Reshaping a nanobody against a bacterial ASCH domain protein

The target is a bacterial ASCH domain-containing protein, or possibly one domain of it. The site combines helical residues near the start of the chain with neighboring strands and loops, mixing hydrophobic patches with charged side chains.

Target sequence: MKSRTYTGINIQWPISEEITSGRKTIETRTYALPEKFLNQEMLLIETPGKSQAFKSRIVAIIKFVSSTEYKSKTEFYKDVSKHLVDKNSPWAWKDKKKYGWGVKVIKTFSPPIEFKGKKGIVYTKNISVDHWN

Starting nanobody sequence: DVQLVESGGGLVQPGGSLRLSCAASESISDFVYMAWYRQGPGEQRELVAVINNNGFPSYADSVKGRFTISRDNAKNMVYLLMSNLRPEDTAVYYCNRDIADPWGQGTQVTVSS

Modelled complex:
């Protein structure tokens, strides 16, 4: 049994499932991808959101491979098929610029790994995950 | 903006089936997500099923394998086929786009012997 230590990123269901399925290939944020995360394997921590009674769980190893600043609303919405954010979304383009983080799925966990997460954080450092041969 | 009208609820015995319908007053083609929520007595609303504009669904763990969401963009309709119903599925069911407010009146589903 081998263990590796990762940083995890919290993404709420059902958006997390769009990533693990490969349907969402761009994660959108209002800031550029931090350089320390570029091309680094990270854990995708699926959170249930306010309307669900699930506990957080680790569903995948992912990698952010690019960070693109969108120059306009028009450019942002040309990528709807990749980021899955429409004009009615809570994450729609408003007053702040949007960045697209290209995301790839490295491995999915089936079943998901139970994870005791902290509310109100986006990143969790030093998570150990066991790998079986 | 868009008005959503839910229908198809009713009283059903455990193990039974119901098909809920959601009629939209205008085009739903531009909404990436359409969803069904439910609220049981004294409970908060919970997301039950969501379907994206490419027809890919996602379900809460409590209903996986029993419920099926679908959408017909040409008819501005969203459906929830509920099978093998249990008493804990008793709730008012709401259709909505994503998690946005406001909510419609919903449709009551009661599962009781």
């Amino acid at each position: 049994m081998k263990s590796r230590t990762y940083t995890g990123i919290n993404i709420q269901w059902p958006i997390s499932e769009e990533i693990t399925s490969g349907r969402k290939t761009i994660e959108t944020r209002t800031y550029a991808l931090p350089e320390k995360f570029l091309n680094q394997e990270m854990l995708l921590i699926e959170t249930p959101g306010k309307s669900q009674a699930f506990k957080s769980r680790i569903v995948a190893i992912i990698k952010f491979v690019s960070s693109t600043e969108y120059k306009s609303k028009t450019e942002f919405y040309k990528d709807v098929s990749k980021h899955l954010v429409d004009k009615n979304s809570p994450w729609a383009w408003k007053d702040k610029k949007k960045y697209g983080w290209g995301v790839k799925v490295i491995k999915t966990f089936s079943p998901p790994i139970e994870f005791k997460g902290k509310k109100g954080i986006v990143y969790t450092k030093n998570i150990s995950v066991d790998h079986w041969n | 903006d868009v008005q959503l009208v839910e229908s198809g609820g009713g009283l059903v015995q455990p193990g039974g089936s119901l098909r809920l319908s959601c009629a939209a007053s205008e085009s739903i083609s531009d909404f990436v997500y359409m969803a069904w929520y439910r609220q049981g007595p004294g409970e908060q609303r919970e997301l039950v099923a969501v379907i994206n504009n490419n027809g890919f669904p996602s379900y809460a763990d409590s209903v996986k394998g029993r419920f099926t969401i679908s959408r017909d963009n040409a008819k501005n309709m969203v459906y929830l086929l509920m099978s093998n119903l249990r008493p804990e599925d008793t709730a008012v069911y709401y259709c909505n786009r994503d998690i946005a407010d406001p909510w419609g009146q919903g449709t009551q589903v009661t599962v009781s012997s």

Every structure and binding outcome here is computed rather than measured. Residues are numbered sequentially along each chain, not by an antibody scheme.

In the starting model, the nanobody's first binding loop, CDR1, lies against target Ile15, Glu18, Leu84, Asp86 and Asn88. CDR2 meets target Trp13, Pro14, Glu17, Glu18 and Arg23, CDR3 reaches target Asn88 and Pro90, and the framework adds contacts of its own. Each trial makes substitutions in the template, the best nanobody so far, and is judged against it.

What does p.Asn52Gln do in CDR2? Predicted affinity decreases sharply. Binder Asn52 hydrogen-bonds to target Glu18, whereas the glutamine variant cannot be placed reliably on the target. The amide is retained, so the extra length may be the problem.

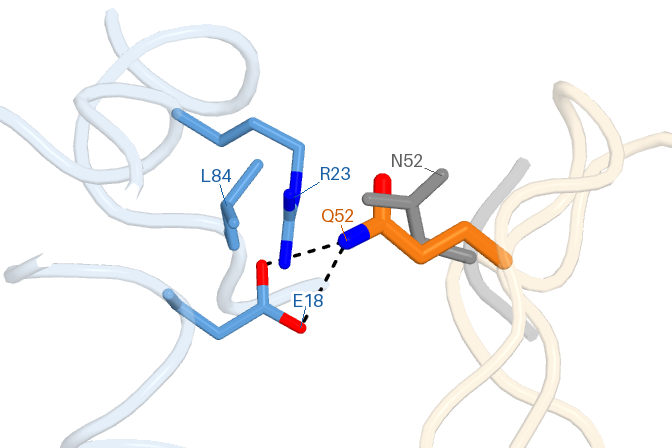
The p.Asn52Gln substitution near target Glu18, Arg23 and Leu84, with the old side chain gray, the new one orange and target residues blue. The close-ups each come from a single predicted structure, whose polar contacts are dashed; the text follows the consensus of the predictions, so the two can differ.

How does p.Ile99Arg fare in CDR3? It is predicted to improve binding and becomes the template. Binder Ile99 rests on target Pro90, while the arginine only grazes target Gln12. The benefit may be indirect: binder Asp98 now meets target Pro90, binder Ala60 meets target Trp13, and binder Glu46 hydrogen-bonds to target Gln52.

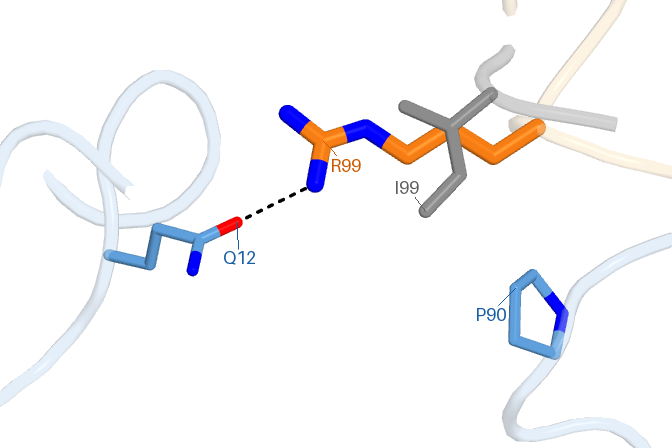
The p.Ile99Arg substitution with target Gln12 and Pro90.

What about p.Arg97Asn in the same loop? The variant ranks lower. Binder Arg97 lies against target Asn88, which the shorter asparagine hardly reaches, and the new contacts of binder Glu46 and Ala60 disappear. Reach seems to matter here.

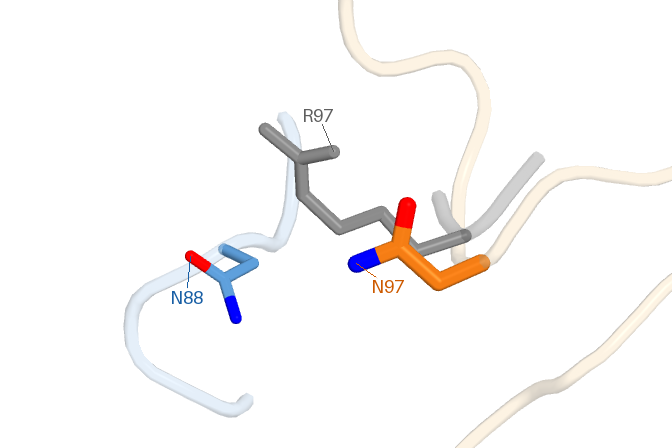
The p.Arg97Asn substitution beside target Asn88.

What happens with p.Val32Arg + p.Arg97Tyr + p.Arg99His, across CDR1 and CDR3? The set is predicted to be strongly deleterious. Binder Val32 normally nestles against target Leu84 and Asp86, with a backbone hydrogen bond to the latter, but this variant has no dependable docking. A long, charged arginine may suit that spot poorly, although either CDR3 change could also be responsible.

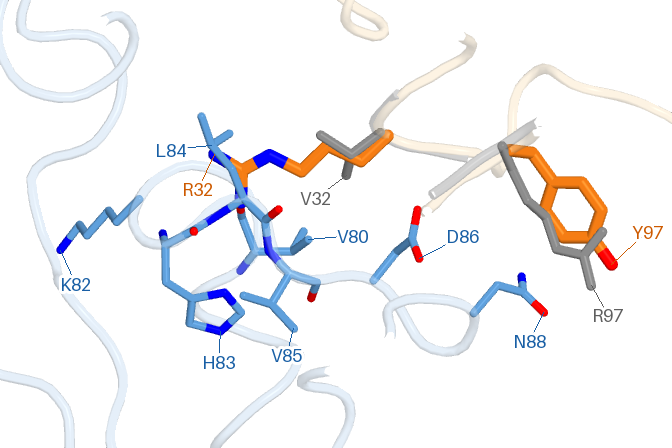
The p.Val32Arg and p.Arg97Tyr substitutions, overlaid on the template's pose near target Leu84, Asp86 and Asn88.

And p.Asn52Gly + p.Tyr59His + p.Asp98Gly, in CDR2 and CDR3? Predicted affinity decreases greatly, and the binding arrangement becomes uncertain. The glycines remove the binder side chains that meet target Glu18 (from position 52) and target Ser89 and Pro90 (from 98), and may loosen both loops. Binder Tyr59 only brushes target Trp13, but its share cannot be separated out.

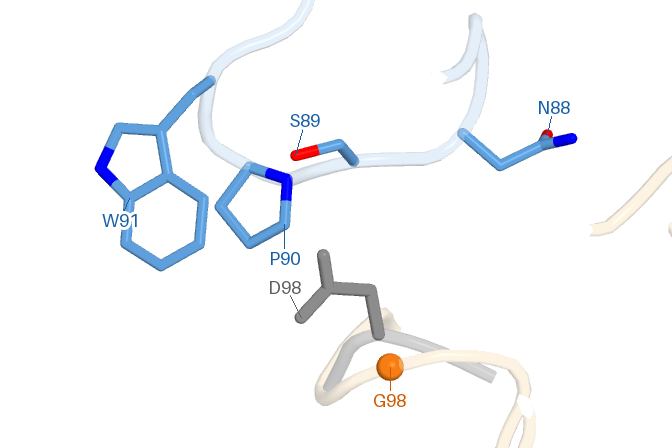
The p.Asp98Gly substitution, overlaid on the template's pose near target Asn88, Ser89, Pro90 and Trp91.

Where does p.Asp30Val + p.Tyr33His + p.Tyr59Ser, in CDR1 and CDR2, lead? It is predicted to be roughly neutral, so the template stays. Binder His33 keeps the hydrogen bond to target Glu18 but loses tyrosine's packing against that residue and target Ile15. Binder positions 30 and 59 remain peripheral. Binder Arg97 loses its packing on target Asn88, while binder Lys64 no longer sits close to the like-charged target Arg57, so losses and relief may cancel.

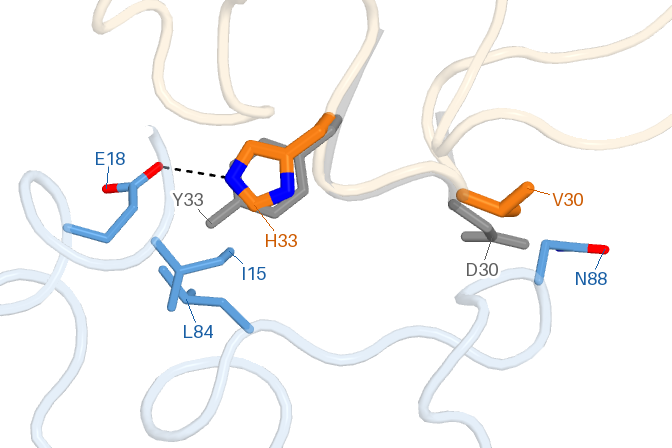
The p.Tyr33His and p.Asp30Val substitutions with target Ile15, Glu18, Leu84 and Asn88.

What comes of p.Phe31Asn + p.Arg97Ala, in CDR1 and CDR3? The pair is predicted to impair binding severely. Both original side chains lean on target Asn88, and without them no convincing complex emerges. This fits the earlier cost of shortening binder Arg97, though neither substitution is isolated.

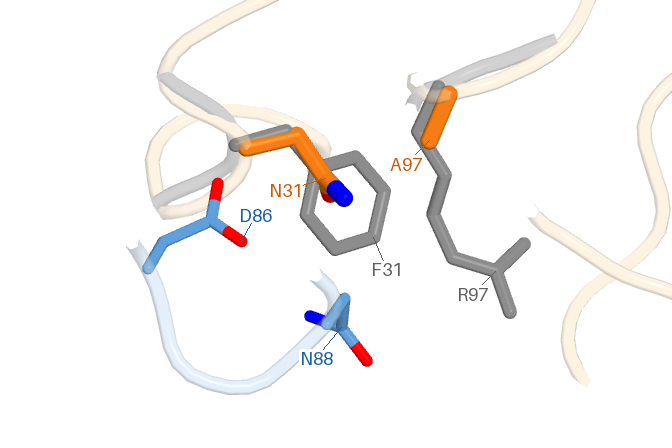
The p.Arg97Ala and p.Phe31Asn substitutions, overlaid on the template's pose near target Asp86 and Asn88.

How does p.Tyr33Gln do alone in CDR1? It ranks far lower. Binder Tyr33 covers target Ile15 and Glu18 and hydrogen-bonds to the glutamate, while the variant finds no reliable position. Glutamine can also form hydrogen bonds, so the missing ring is the likelier cause.

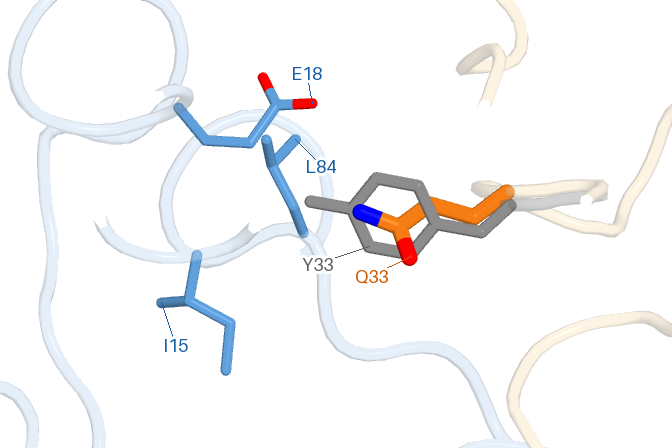
The p.Tyr33Gln substitution with target Ile15, Glu18 and Leu84.

What about p.Phe31Arg + p.Val32Asn + p.Asn52Arg, in CDR1 and CDR2? The combination is predicted to be very harmful, leaving no trustworthy model of the complex. Polar groups replace the hydrophobic side chains facing target Leu84, Asp86 and Asn88. Binder Arg52 could in principle pair with target Glu18 but, like glutamine, may be too long.

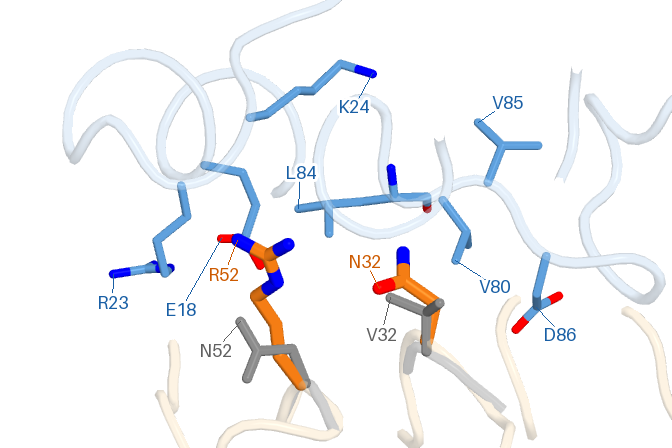
The p.Val32Asn and p.Asn52Arg substitutions, overlaid on the template's pose near target Glu18, Arg23, Leu84 and Asp86.

What is the effect of p.Phe31Ile + p.Phe56Asp in those same loops? Predicted affinity decreases. Binder Asp56 keeps phenylalanine's contact with target Arg23 and adds a salt bridge, but binder Ile31 only skims target Asp86 and Asn88. The hydrogen bonds from binder Tyr33 and Glu46 vanish, as does the packing of binder Ala60, although binder Leu47 picks up a backbone hydrogen bond to target Gln52. The losses apparently outweigh the gains.

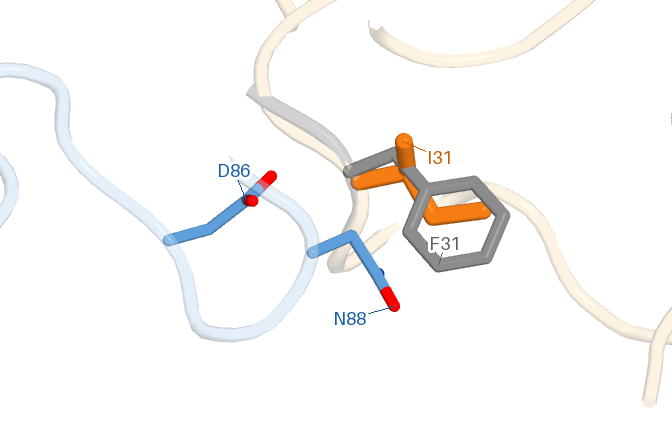
The p.Phe31Ile substitution with target Asp86 and Asn88.

And p.Phe31Val by itself in CDR1? It is predicted to be harmless, with no clear gain, and is not kept. Valine trades the ring's packing against target Asn88 for light contact with target Asp86 and Asn88, and binder Glu46 and Ser58 lose contacts too. A large ring seems dispensable here.

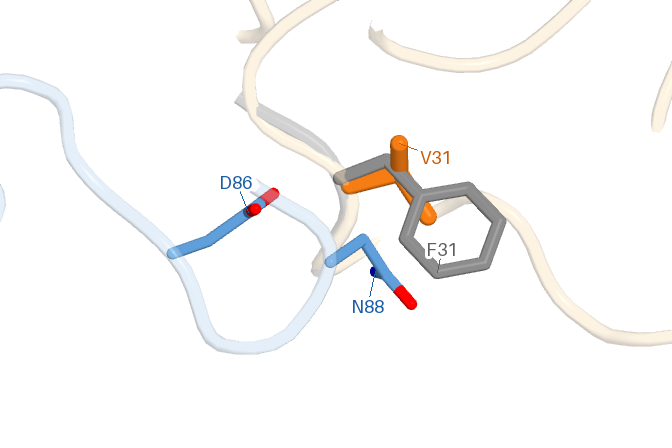
The p.Phe31Val substitution with target Asp86 and Asn88.

How does p.Tyr33Phe + p.Asn52Thr + p.Phe56His fare, across CDR1 and CDR2? Predicted affinity increases, and all three enter the template. Binder Phe33 still covers target Ile15 and Glu18 and now reaches target Leu84, while binder His56 stays against target Arg23. Binder positions 33 and 52 both give up their hydrogen bonds to target Glu18, and binder Glu46, Ser58 and Arg97 shed contacts. Broader hydrophobic packing may compensate, but no single substitution can take the credit.

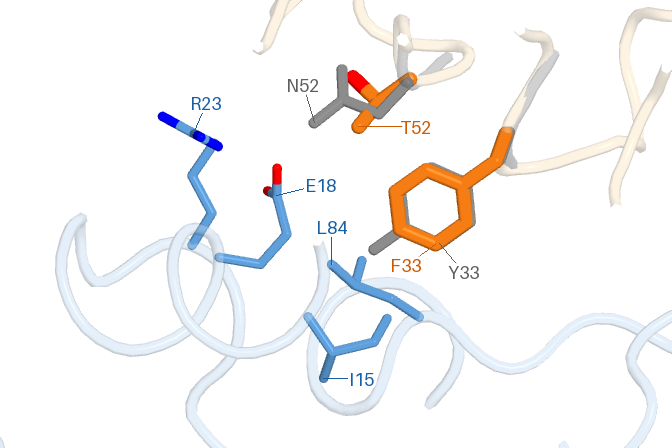
The p.Tyr33Phe and p.Asn52Thr substitutions with target Ile15, Glu18, Arg23 and Leu84.

What does p.Phe33Val then do in CDR1? It is predicted to be strongly deleterious, and the nanobody's placement becomes unreliable. Valine is hydrophobic but probably too small to span target Ile15, Glu18 and Leu84. Tyrosine, histidine and phenylalanine all appear in tolerated designs here, while glutamine and valine do not, which points to a need for a flat ring.

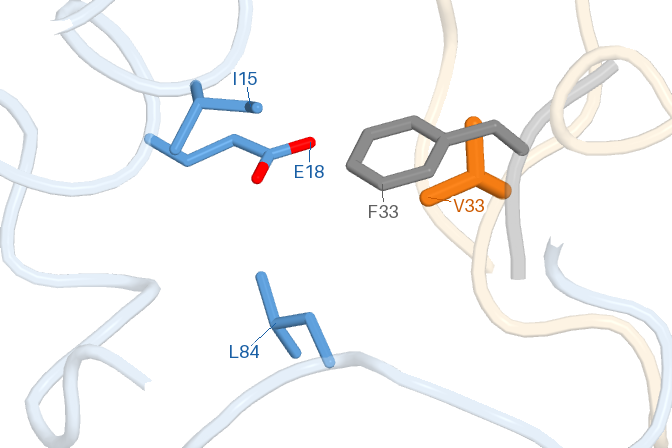
The p.Phe33Val substitution with target Ile15, Glu18 and Leu84.

What follows from p.Asp30Leu + p.Val32Ile + p.Ser58Tyr, in CDR1 and CDR2? The variant ranks far lower and yields no credible docking. Binder Asp30 is peripheral, but binder Val32 fits against target Leu84 and Asp86, and binder Ser58 hydrogen-bonds to target Trp13 and Glu17. Added bulk at either of those two positions could crowd the interface.

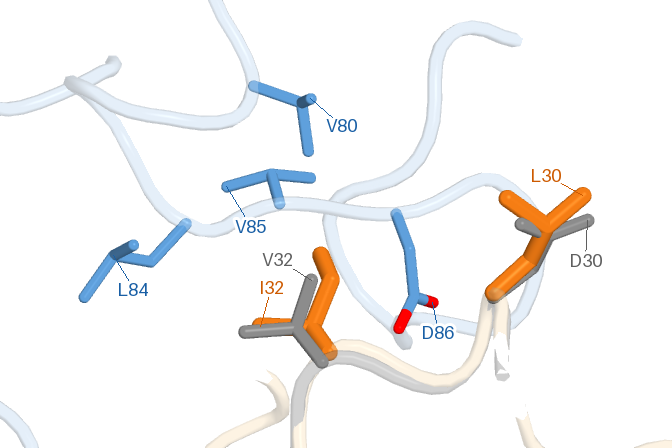
The p.Val32Ile and p.Asp30Leu substitutions, overlaid on the template's pose near target Val80, Leu84, Val85 and Asp86.

What about p.Phe31Val + p.Asp98Leu, in CDR1 and CDR3? The pair is predicted to be beneficial and is carried forward. Where binder Asp98 rests on target Pro90, leucine settles against target Pro14 and Trp91, natural partners for a hydrophobic side chain. Binder Arg99 now packs against target Gln12 and Trp91 and hydrogen-bonds to the backbone of target Trp13, while binder Ser58 loses its bond to that tryptophan. Binder Val31 again only grazes target Asp86 and Asn88. Since it is neutral alone on an earlier template, leucine is the likelier source of the gain.

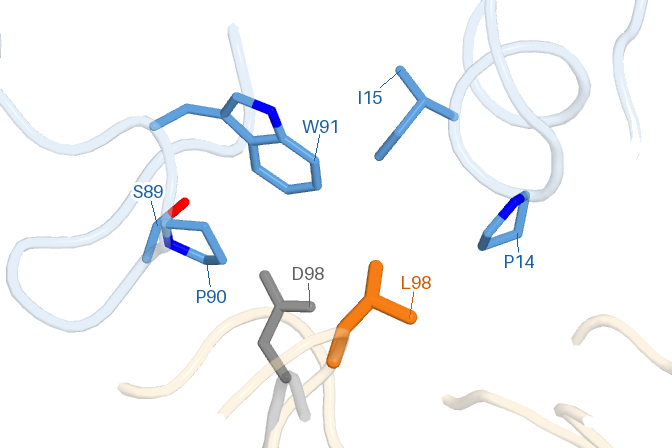
The p.Asp98Leu substitution with target Pro14, Ile15, Ser89, Pro90 and Trp91.

What happens with p.Val32Phe + p.Phe33Tyr + p.His56Asp, in CDR1 and CDR2? The set is predicted to impair binding greatly. Binder Phe32 keeps valine's contacts, binder Asp56 adds a salt bridge to target Arg23, and binder Ser58 regains its bond to target Trp13. Binder Tyr33 loses the packing against target Leu84, but the contacts do not readily explain so large a drop.

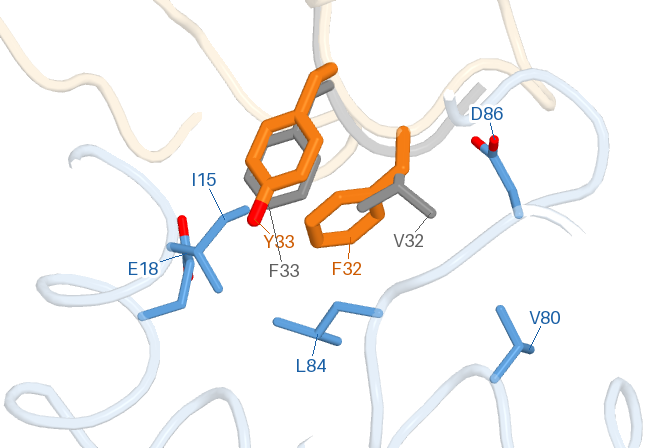
The p.Phe33Tyr and p.Val32Phe substitutions with target Ile15, Glu18, Val80, Leu84 and Asp86.

The best design overall carries p.Phe31Val + p.Tyr33Phe + p.Asn52Thr + p.Phe56His + p.Asp98Leu + p.Ile99Arg. It ranks far higher than the start, and its interface is predicted with confidence.

Final nanobody sequence: DVQLVESGGGLVQPGGSLRLSCAASESISDVVFMAWYRQGPGEQRELVAVITNNGHPSYADSVKGRFTISRDNAKNMVYLLMSNLRPEDTAVYYCNRLRADPWGQGTQVTVSS

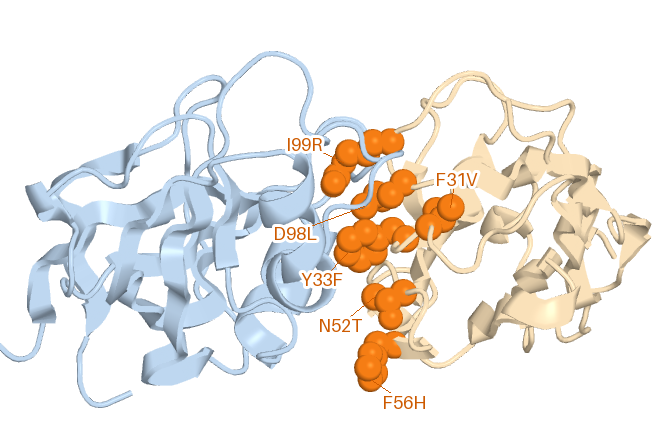
The whole final complex, with the target pale blue, the binder pale orange and side chains that differ from the start as orange spheres.

The predictions favor an aromatic ring at binder position 33, with phenylalanine covering target Ile15, Glu18 and Leu84, and a valine at 32 against target Leu84 and Asp86. In CDR3 they favor a long Arg97 reaching target Asn88, a hydrophobic Leu98 on target Pro14 and Trp91, and Arg99 hydrogen-bonding to target Gln12 and the Trp13 backbone. In CDR2 they favor a compact residue at 52, a ring at 56 against target Arg23, and Ser58 bonded to target Glu17. Binder Leu47, Val50 and Asp61, the last paired with target Arg57, support the modeled interface but are never varied.

The predictions disfavor removing the ring at binder position 33, lengthening 52 or shortening 97. Every variant that replaces binder Val32 or puts aspartate at 56 also ranks lower, though always alongside other substitutions. On this surface, the models seem to reward well-fitted packing more dependably than an added salt bridge.